Scientist: The target is a contact-dependent growth inhibition system immunity protein from Avibacterium.

Target sequence: MILIQKNREFIFISSYIKRGPLAFKDPDQVFNYLPIDISSSELGRLARDKLNKSKWIDDVFIFNKILMSEKVQSSQKNHEKELKTRFGYKTKRAIYQYMDFLVITIDSEEISIEPSHQYGLASYTGVQDKDGEIIEFKYPLDIKDDELGNAINEAFKYCTSIYK

Starting minibinder sequence: MSDIEPNGLIANSDDPDEIRQKIAPLKAELRRLIDSGDRSPENIGKMNMLRMAIAFLTGHLARLLS

Here is the predicted structure of the unmutated complex.
């Protein structure tokens, strides 16, 4: 599982540590901010690399120990501090007000891309279509890098927000 | 359906029973830490992470059931 975030200034790809329905951001990430005009081929390549580096932990005791760790407790504060330092954001509102997120999952059969609806400053959920179904895009595992990057860029167009 | 908390959590399930099964061991660990009586900054931090994860999954469960 990875999370891709995009605003007016950057794209950032986060690897996640997952067990069943719960995942948390891998605390050992490098802060590599991508330009918003990155090529589809490069975006797809980097997203696939992060998917391949994402982790699944079946052991509940190992998973919960890492979740409770000091590294995980501080990881989001450290990321927000880095954003403030690099881009000059002064507030949490400045960081998130125009931030879009995609959740990308991979299993034995497919890659799935889910756009997000921002219903609070730091709160996102699935995007519903007219029938109340959650919008989700599915691709074969062997999707090419440029096609994956195109799929990511297309999925961002479905993101919604109470602030836009 | 995926719920995102930008501070580091994602909930990713359409099955309410799977969510309940995940909440139970977090509550058990939180109870164990409470009952230990250890109120060091380290243990308070662990308890706060568990409370946040429990609240997040509880909110996700409520959205699935609405």
């Amino acid at each position: 599982m990875i999370l891709i975030q995009k605003n007016r200034e950057f794209i950032f790809i986060s690897s996640y540590i997952k067990r069943g329905p719960l995942a948390f951001k891998d605390p050992d990430q490098v802060f590599n901010y991508l330009p918003i005009d990155i090529s589809s081929s490069e975006l797809g390549r980097l997203a696939r690399d992060k998917l391949n580096k994402s982790k699944w932990i079946d052991d509940v005791f190992i998973f919960n120990k890492i979740l409770m760790s000091e590294k995980v407790q501080s990881s989001q504060k450290n990321h927000e501090k880095e954003l403030k330092t690099r881009f000059g954001y002064k507030t949490k509102r400045a960081i998130y007000q125009y931030m879009d997120f995609l959740v990308i999952t991979i299993d034995s059969e497919e890659i799935s891309i889910e756009p997000s609806h921002q219903y609070g400053l730091a709160s996102y959920t699935g995007v519903q279509d007219k029938d109340g179904e959650i919008i989700e895009f599915k691709y074969p595992l062997d999707i090419k890098d440029d096609e994956l990057g195109n799929a990511i860029n297309e999925a961002f167009k479905y993101c919604t927000s109470i602030y836009k | 359906m995926s719920d995102i908390e930008p501070n580091g959590l994602i909930a990713n399930s359409d099955d309410p029973d799977e969510i309940r099964q995940k909440i139970a061991p977090l509550k058990a660990e939180l109870r164990r830490l409470i009952d230990s009586g250890d109120r060091s900054p380290e243990n308070i931090g662990k308890m706060n992470m568990l409370r946040m994860a429990i609240a997040f999954l509880t909110g996700h469960l409520a959205r699935l059931l609405s």

All structures and binding outcomes here are computed predictions, not measurements.

Is the binder worse after swapping I to V at position 19?

Colleague: No, it is predicted to bind better. In the binder's first helix, I19 rests against target P21, whereas the shorter valine only grazes it. That may ease crowding, though the contacts alone don't explain the gain. This candidate becomes the current lead.

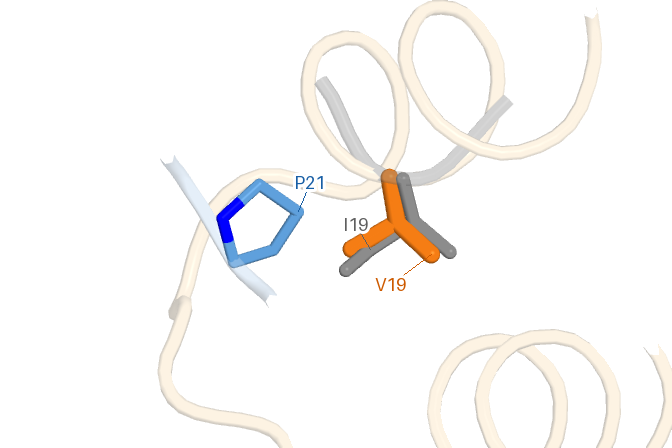
I to V at binder position 19 beside target P21, with the old side chain gray, the new one orange and target residues blue. Here and below, any dashes link polar atoms that lie close in one sampled model; a bond that most other predictions lack is treated as absent in the text.

Scientist: Is binding impaired by P to E at position 25?

Colleague: Not at all; predicted binding is enhanced. The proline touches target V60, while the glutamate forms a salt bridge with target R19. Charge pairing probably helps, and removing a proline may also steady the first helix. E25 joins V19 in the current lead.

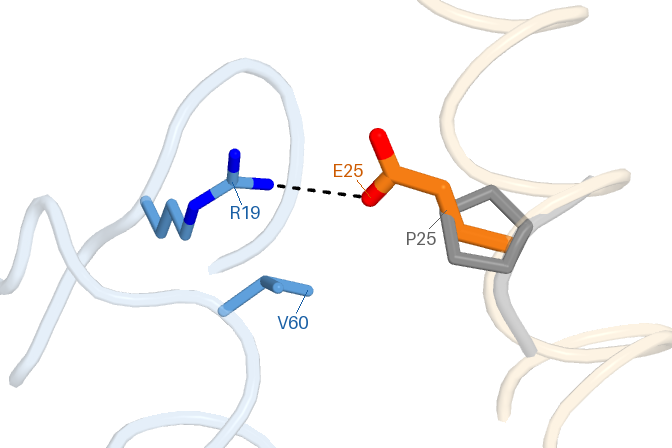
P to E at binder position 25, with target R19 and V60.

Scientist: With S to P at position 2, does the binder hold on any differently?

Colleague: Yes, its modelled hold weakens. S2, in the binder's first strand, sits against target V103 and hydrogen-bonds to target E114 and G126. Proline, lacking both a hydroxyl and a backbone NH, merely touches the latter two. A new backbone bond to target T125 apparently can't compensate, so S2 stays.

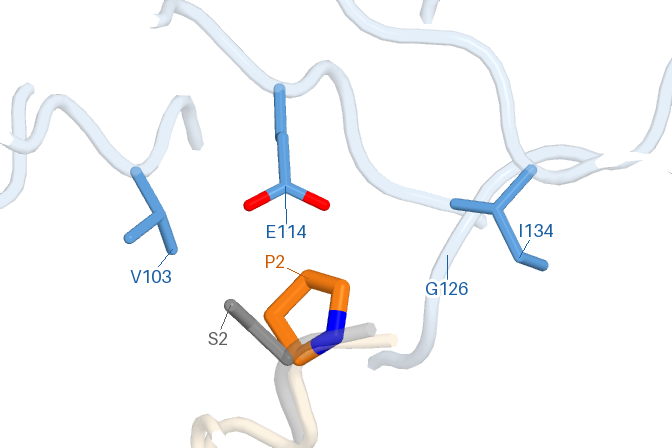
S to P at binder position 2, with target V103, E114, G126 and I134.

Scientist: Is S to R at position 2, with P to V at position 6, an upgrade or a downgrade?

Colleague: A predicted downgrade. Arginine makes a salt bridge with target E114 but loses serine's backbone pairing with target G126. In the binder's loop, valine keeps proline's contacts with target Y96, F101, A122 and Y124, adding backbone bonds to Q76 and A122. Either swap could be responsible, and neither is kept.

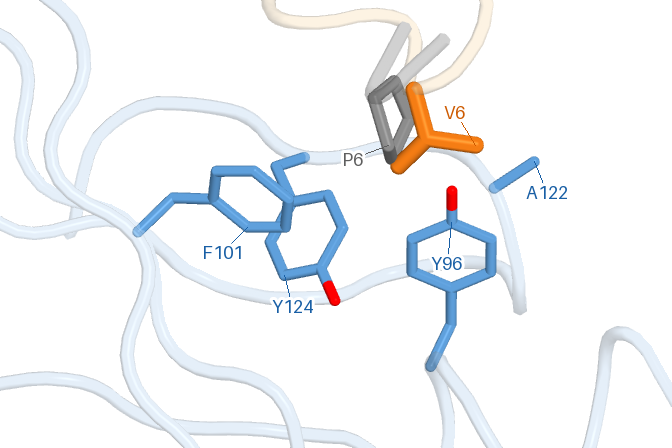
P to V at binder position 6, with target Y96, F101, A122 and Y124.

Scientist: If E to D at position 18 and R to L at position 63 were the only differences from the current lead, would binding remain the same?

Colleague: No, it is expected to decrease. Binder E18 lies against target G20 and P21, while the shorter aspartate scarcely reaches P21. In the second helix, leucine cannot make arginine's hydrogen bond to target Y119. Both losses are plausible causes, and the pair is dropped.

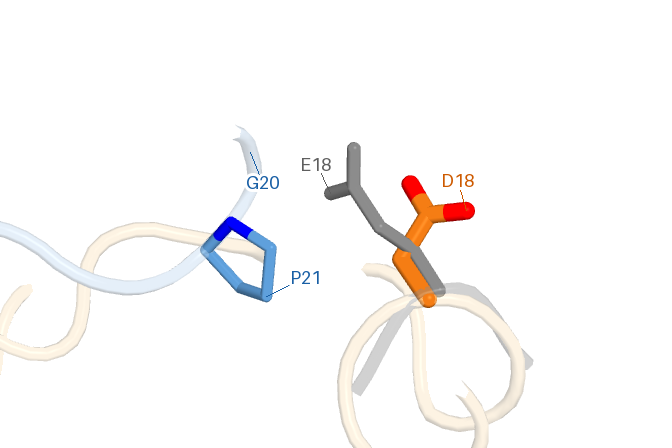
E to D at binder position 18, with target G20 and P21.

Scientist: Is the binder worse after I to L at position 10 and L to K at position 33?

Colleague: Yes, it is predicted to bind far worse. I10, in the binder's second strand, nestles against target M1, L3 and Y16 and pairs backbones with target A23. Binder L33 only brushes target M68. This candidate can't be placed reliably on the target, so its contacts are unknown, and it is set aside.

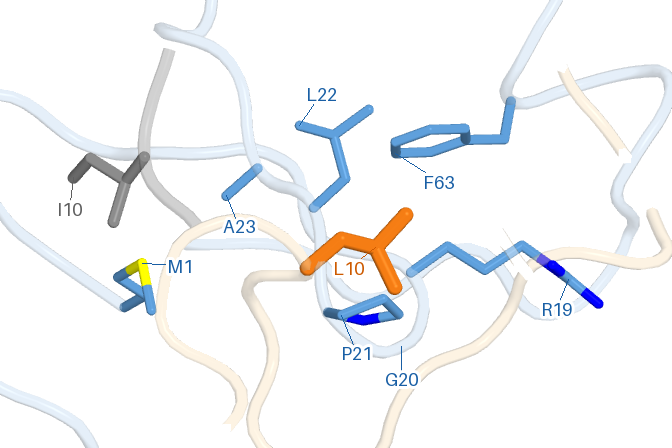
I to L at binder position 10, overlaid on the earlier design's pose, with target residues including M1, P21 and A23.

Scientist: Is binding impaired by I to L at position 10 alone?

Colleague: Yes, severely in the prediction, and again the binding position is uncertain. So this swap does great harm even without K33. Leucine is as large as isoleucine but branches farther from the backbone. I infer that isoleucine's shape suits the strand and its fit against the target. I10 stays.

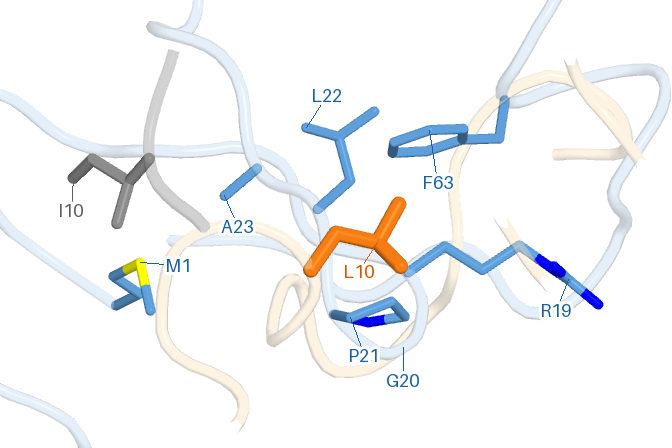
I to L alone at binder position 10, overlaid on the earlier design's pose, with target residues including M1, P21 and A23.

Scientist: With S to K at position 2 and E to V at position 18, does the binder hold on any differently?

Colleague: Yes, it loses much of its predicted hold. The swaps remove the hydroxyl that bonds to target E114 and the glutamate lying against target G20 and P21. No dependable arrangement emerges to show what replaces those contacts, and I can't separate the effects. Neither swap is kept.

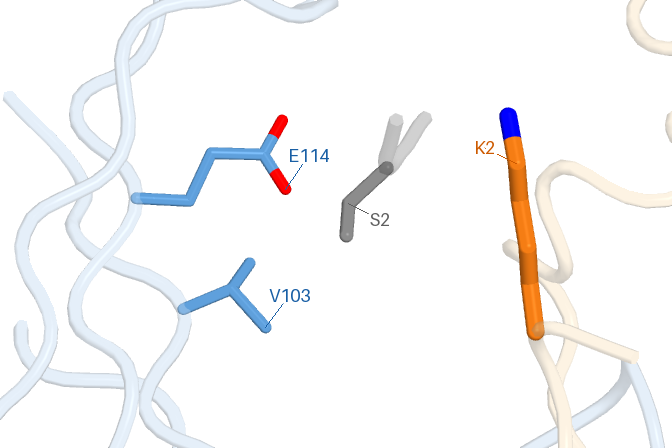
S to K at binder position 2, overlaid on the earlier design's pose, with target V103 and E114.

Scientist: Is E to N at position 5, with K to S at position 22, an upgrade or a downgrade?

Colleague: An upgrade, as modelled. Binder K22, in the first helix, touches target P21, L22 and F63 but puts a positive charge near target R19. Serine keeps the P21 contact without that repulsion. Binder position 5 only skims target A122 either way. Elsewhere, binder G8 gains a backbone bond to target Y16, while binder P6 leaves target Y96 and F101. Charge relief is a plausible reason, but neither swap is isolated. Both enter the current lead.

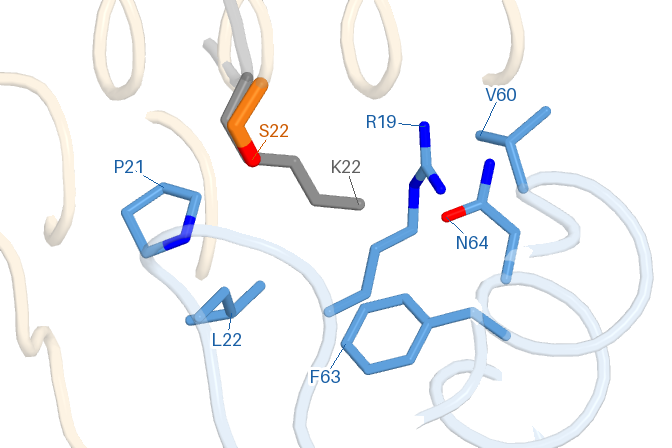
K to S at binder position 22, with target residues including R19, P21, L22 and F63.

Scientist: If P to A at position 6 were the only difference, would binding remain the same?

Colleague: Yes, predicted binding is about the same. P6 now leans only on target A122. Alanine has a free backbone NH and hydrogen-bonds with that residue's backbone instead, apparently an even trade. The current lead keeps P6.

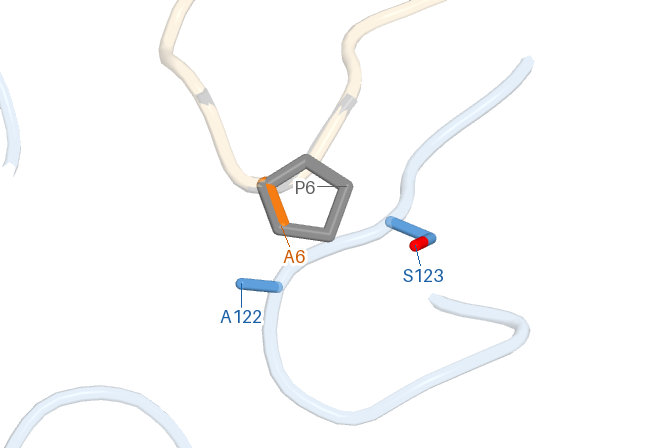
P to A at binder position 6, with target A122 and S123.

Scientist: Is the binder worse after L to V at position 26?

Colleague: No, it is predicted to bind about the same. This first-helix leucine makes only glancing contact with target L22, N64 and L67, and valine still grazes the first two. There seems little to lose here, and L26 stays.

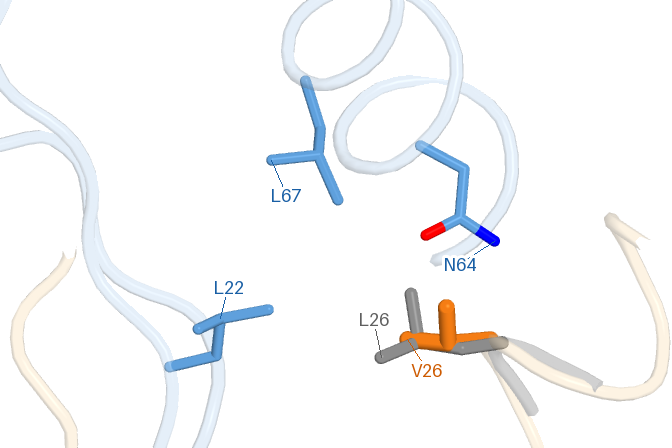
L to V at binder position 26, with target L22, N64 and L67.

Scientist: Is binding impaired by P to R at position 6?

Colleague: No, it's preserved in the prediction. Like alanine, arginine pairs backbones with target A122. Such different residues faring alike suggests that this side chain matters little in the current lead, which is unchanged.

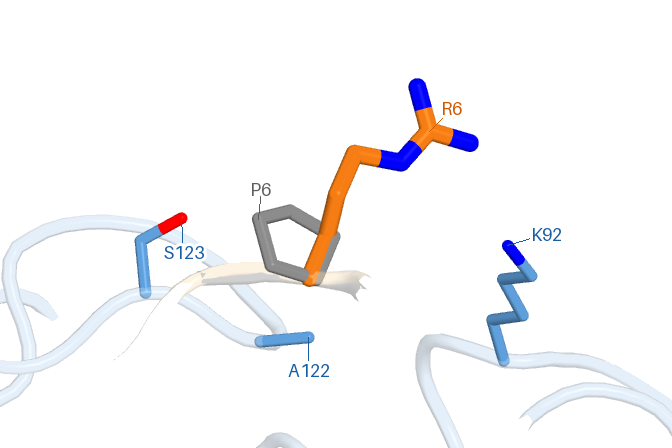
P to R at binder position 6, with target K92, A122 and S123.

Scientist: With N to A at position 7 and G to N at position 45, does the binder hold on any differently?

Colleague: Not really; the computed hold is much as before. With old or new residues, loop position 7 hardly reaches target Q76, and second-helix position 45 just brushes target Q73. Both look peripheral, and neither swap is carried forward.

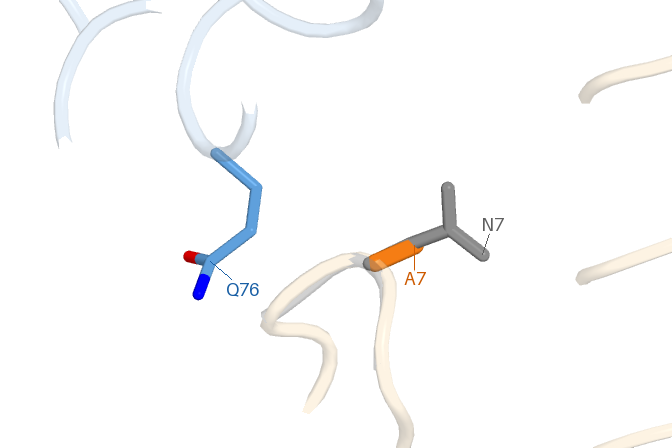
N to A at binder position 7, with target Q76.

Scientist: Is V to W at position 19 an upgrade or a downgrade?

Colleague: A predicted downgrade. Both residues rest on target P21 in this background, so that contact doesn't explain it. Since valine also beats isoleucine, I suspect extra bulk fits poorly beside this target loop. V19 stays.

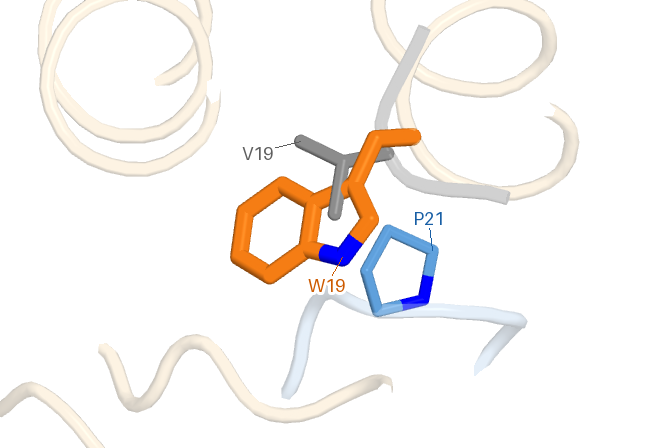
V to W at binder position 19, with target P21.

Scientist: If A to Y at position 11 and L to E at position 50 were the only differences, would binding remain the same?

Colleague: No, it is expected to fall sharply. In the second strand, alanine grazes target P21, while tyrosine presses against target L22, which loses its contacts with binder F56 and L57. Position 50 still meets target M68, but now sets a charge against that hydrophobic side chain. Either change might disturb the second helix's fit, and both are dropped.

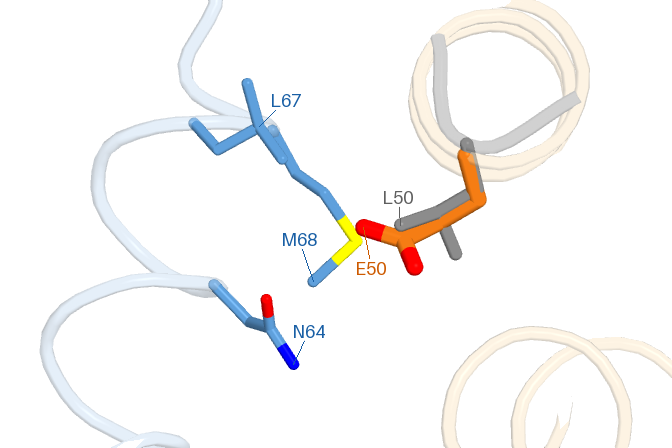
L to E at binder position 50, with target N64, L67 and M68.

Scientist: Is the binder worse after S to D at position 2 and I to F at position 4?

Colleague: Yes, its modelled binding is worse. Binder I4 fits against target F101, V103 and Y124 and pairs backbones with Y124, while S2 bonds to target E114 and G126. Neither replacement keeps a lasting contact. Aspartate may be repelled by E114, and phenylalanine may be too bulky, but their effects aren't separated. Neither is kept.

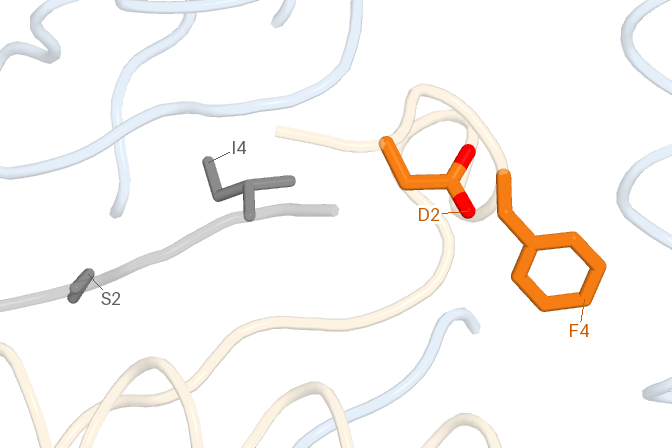
S to D at binder position 2 and I to F at position 4, with the old binder overlaid on the new pose and no target residue near enough to draw.

Scientist: Which candidate is best overall?

Colleague: The one carrying E to N at position 5, I to V at position 19, K to S at position 22 and P to E at position 25. It is predicted to bind far better than the start, with a confidently modelled interface.

Final sequence: MSDINPNGLIANSDDPDEVRQSIAELKAELRRLIDSGDRSPENIGKMNMLRMAIAFLTGHLARLLS

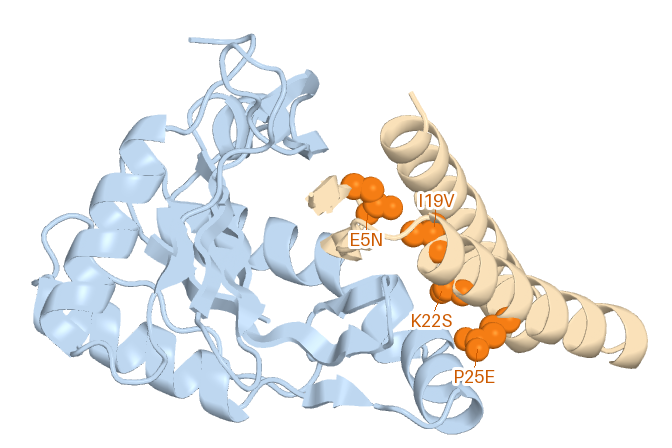
The final complex, with the target pale blue, the binder pale orange and side chains that differ from the start as orange spheres.

Scientist: What does this target want from a binder?

Colleague: The predictions favor binder strands that pair with the target's backbone, with serine at position 2 bonding to target E114 and isoleucines at 4 and 10 against hydrophobic patches. In the first helix, they favor a compact valine at 19 and a glutamate at 25 facing target R19, and possibly a small neutral residue at 22. In the second, hydrophobic L50, F56 and L57 cover target M68 and L22. Binder positions 6, 7, 26 and 45 tolerate the swaps tried.

They disfavor proline at binder position 2, leucine at 10 and tryptophan at 19. Paired swaps also suggest, less firmly, avoiding like charges near target R19 or E114, a charge against target M68, and bulky aromatics at binder positions 4 and 11.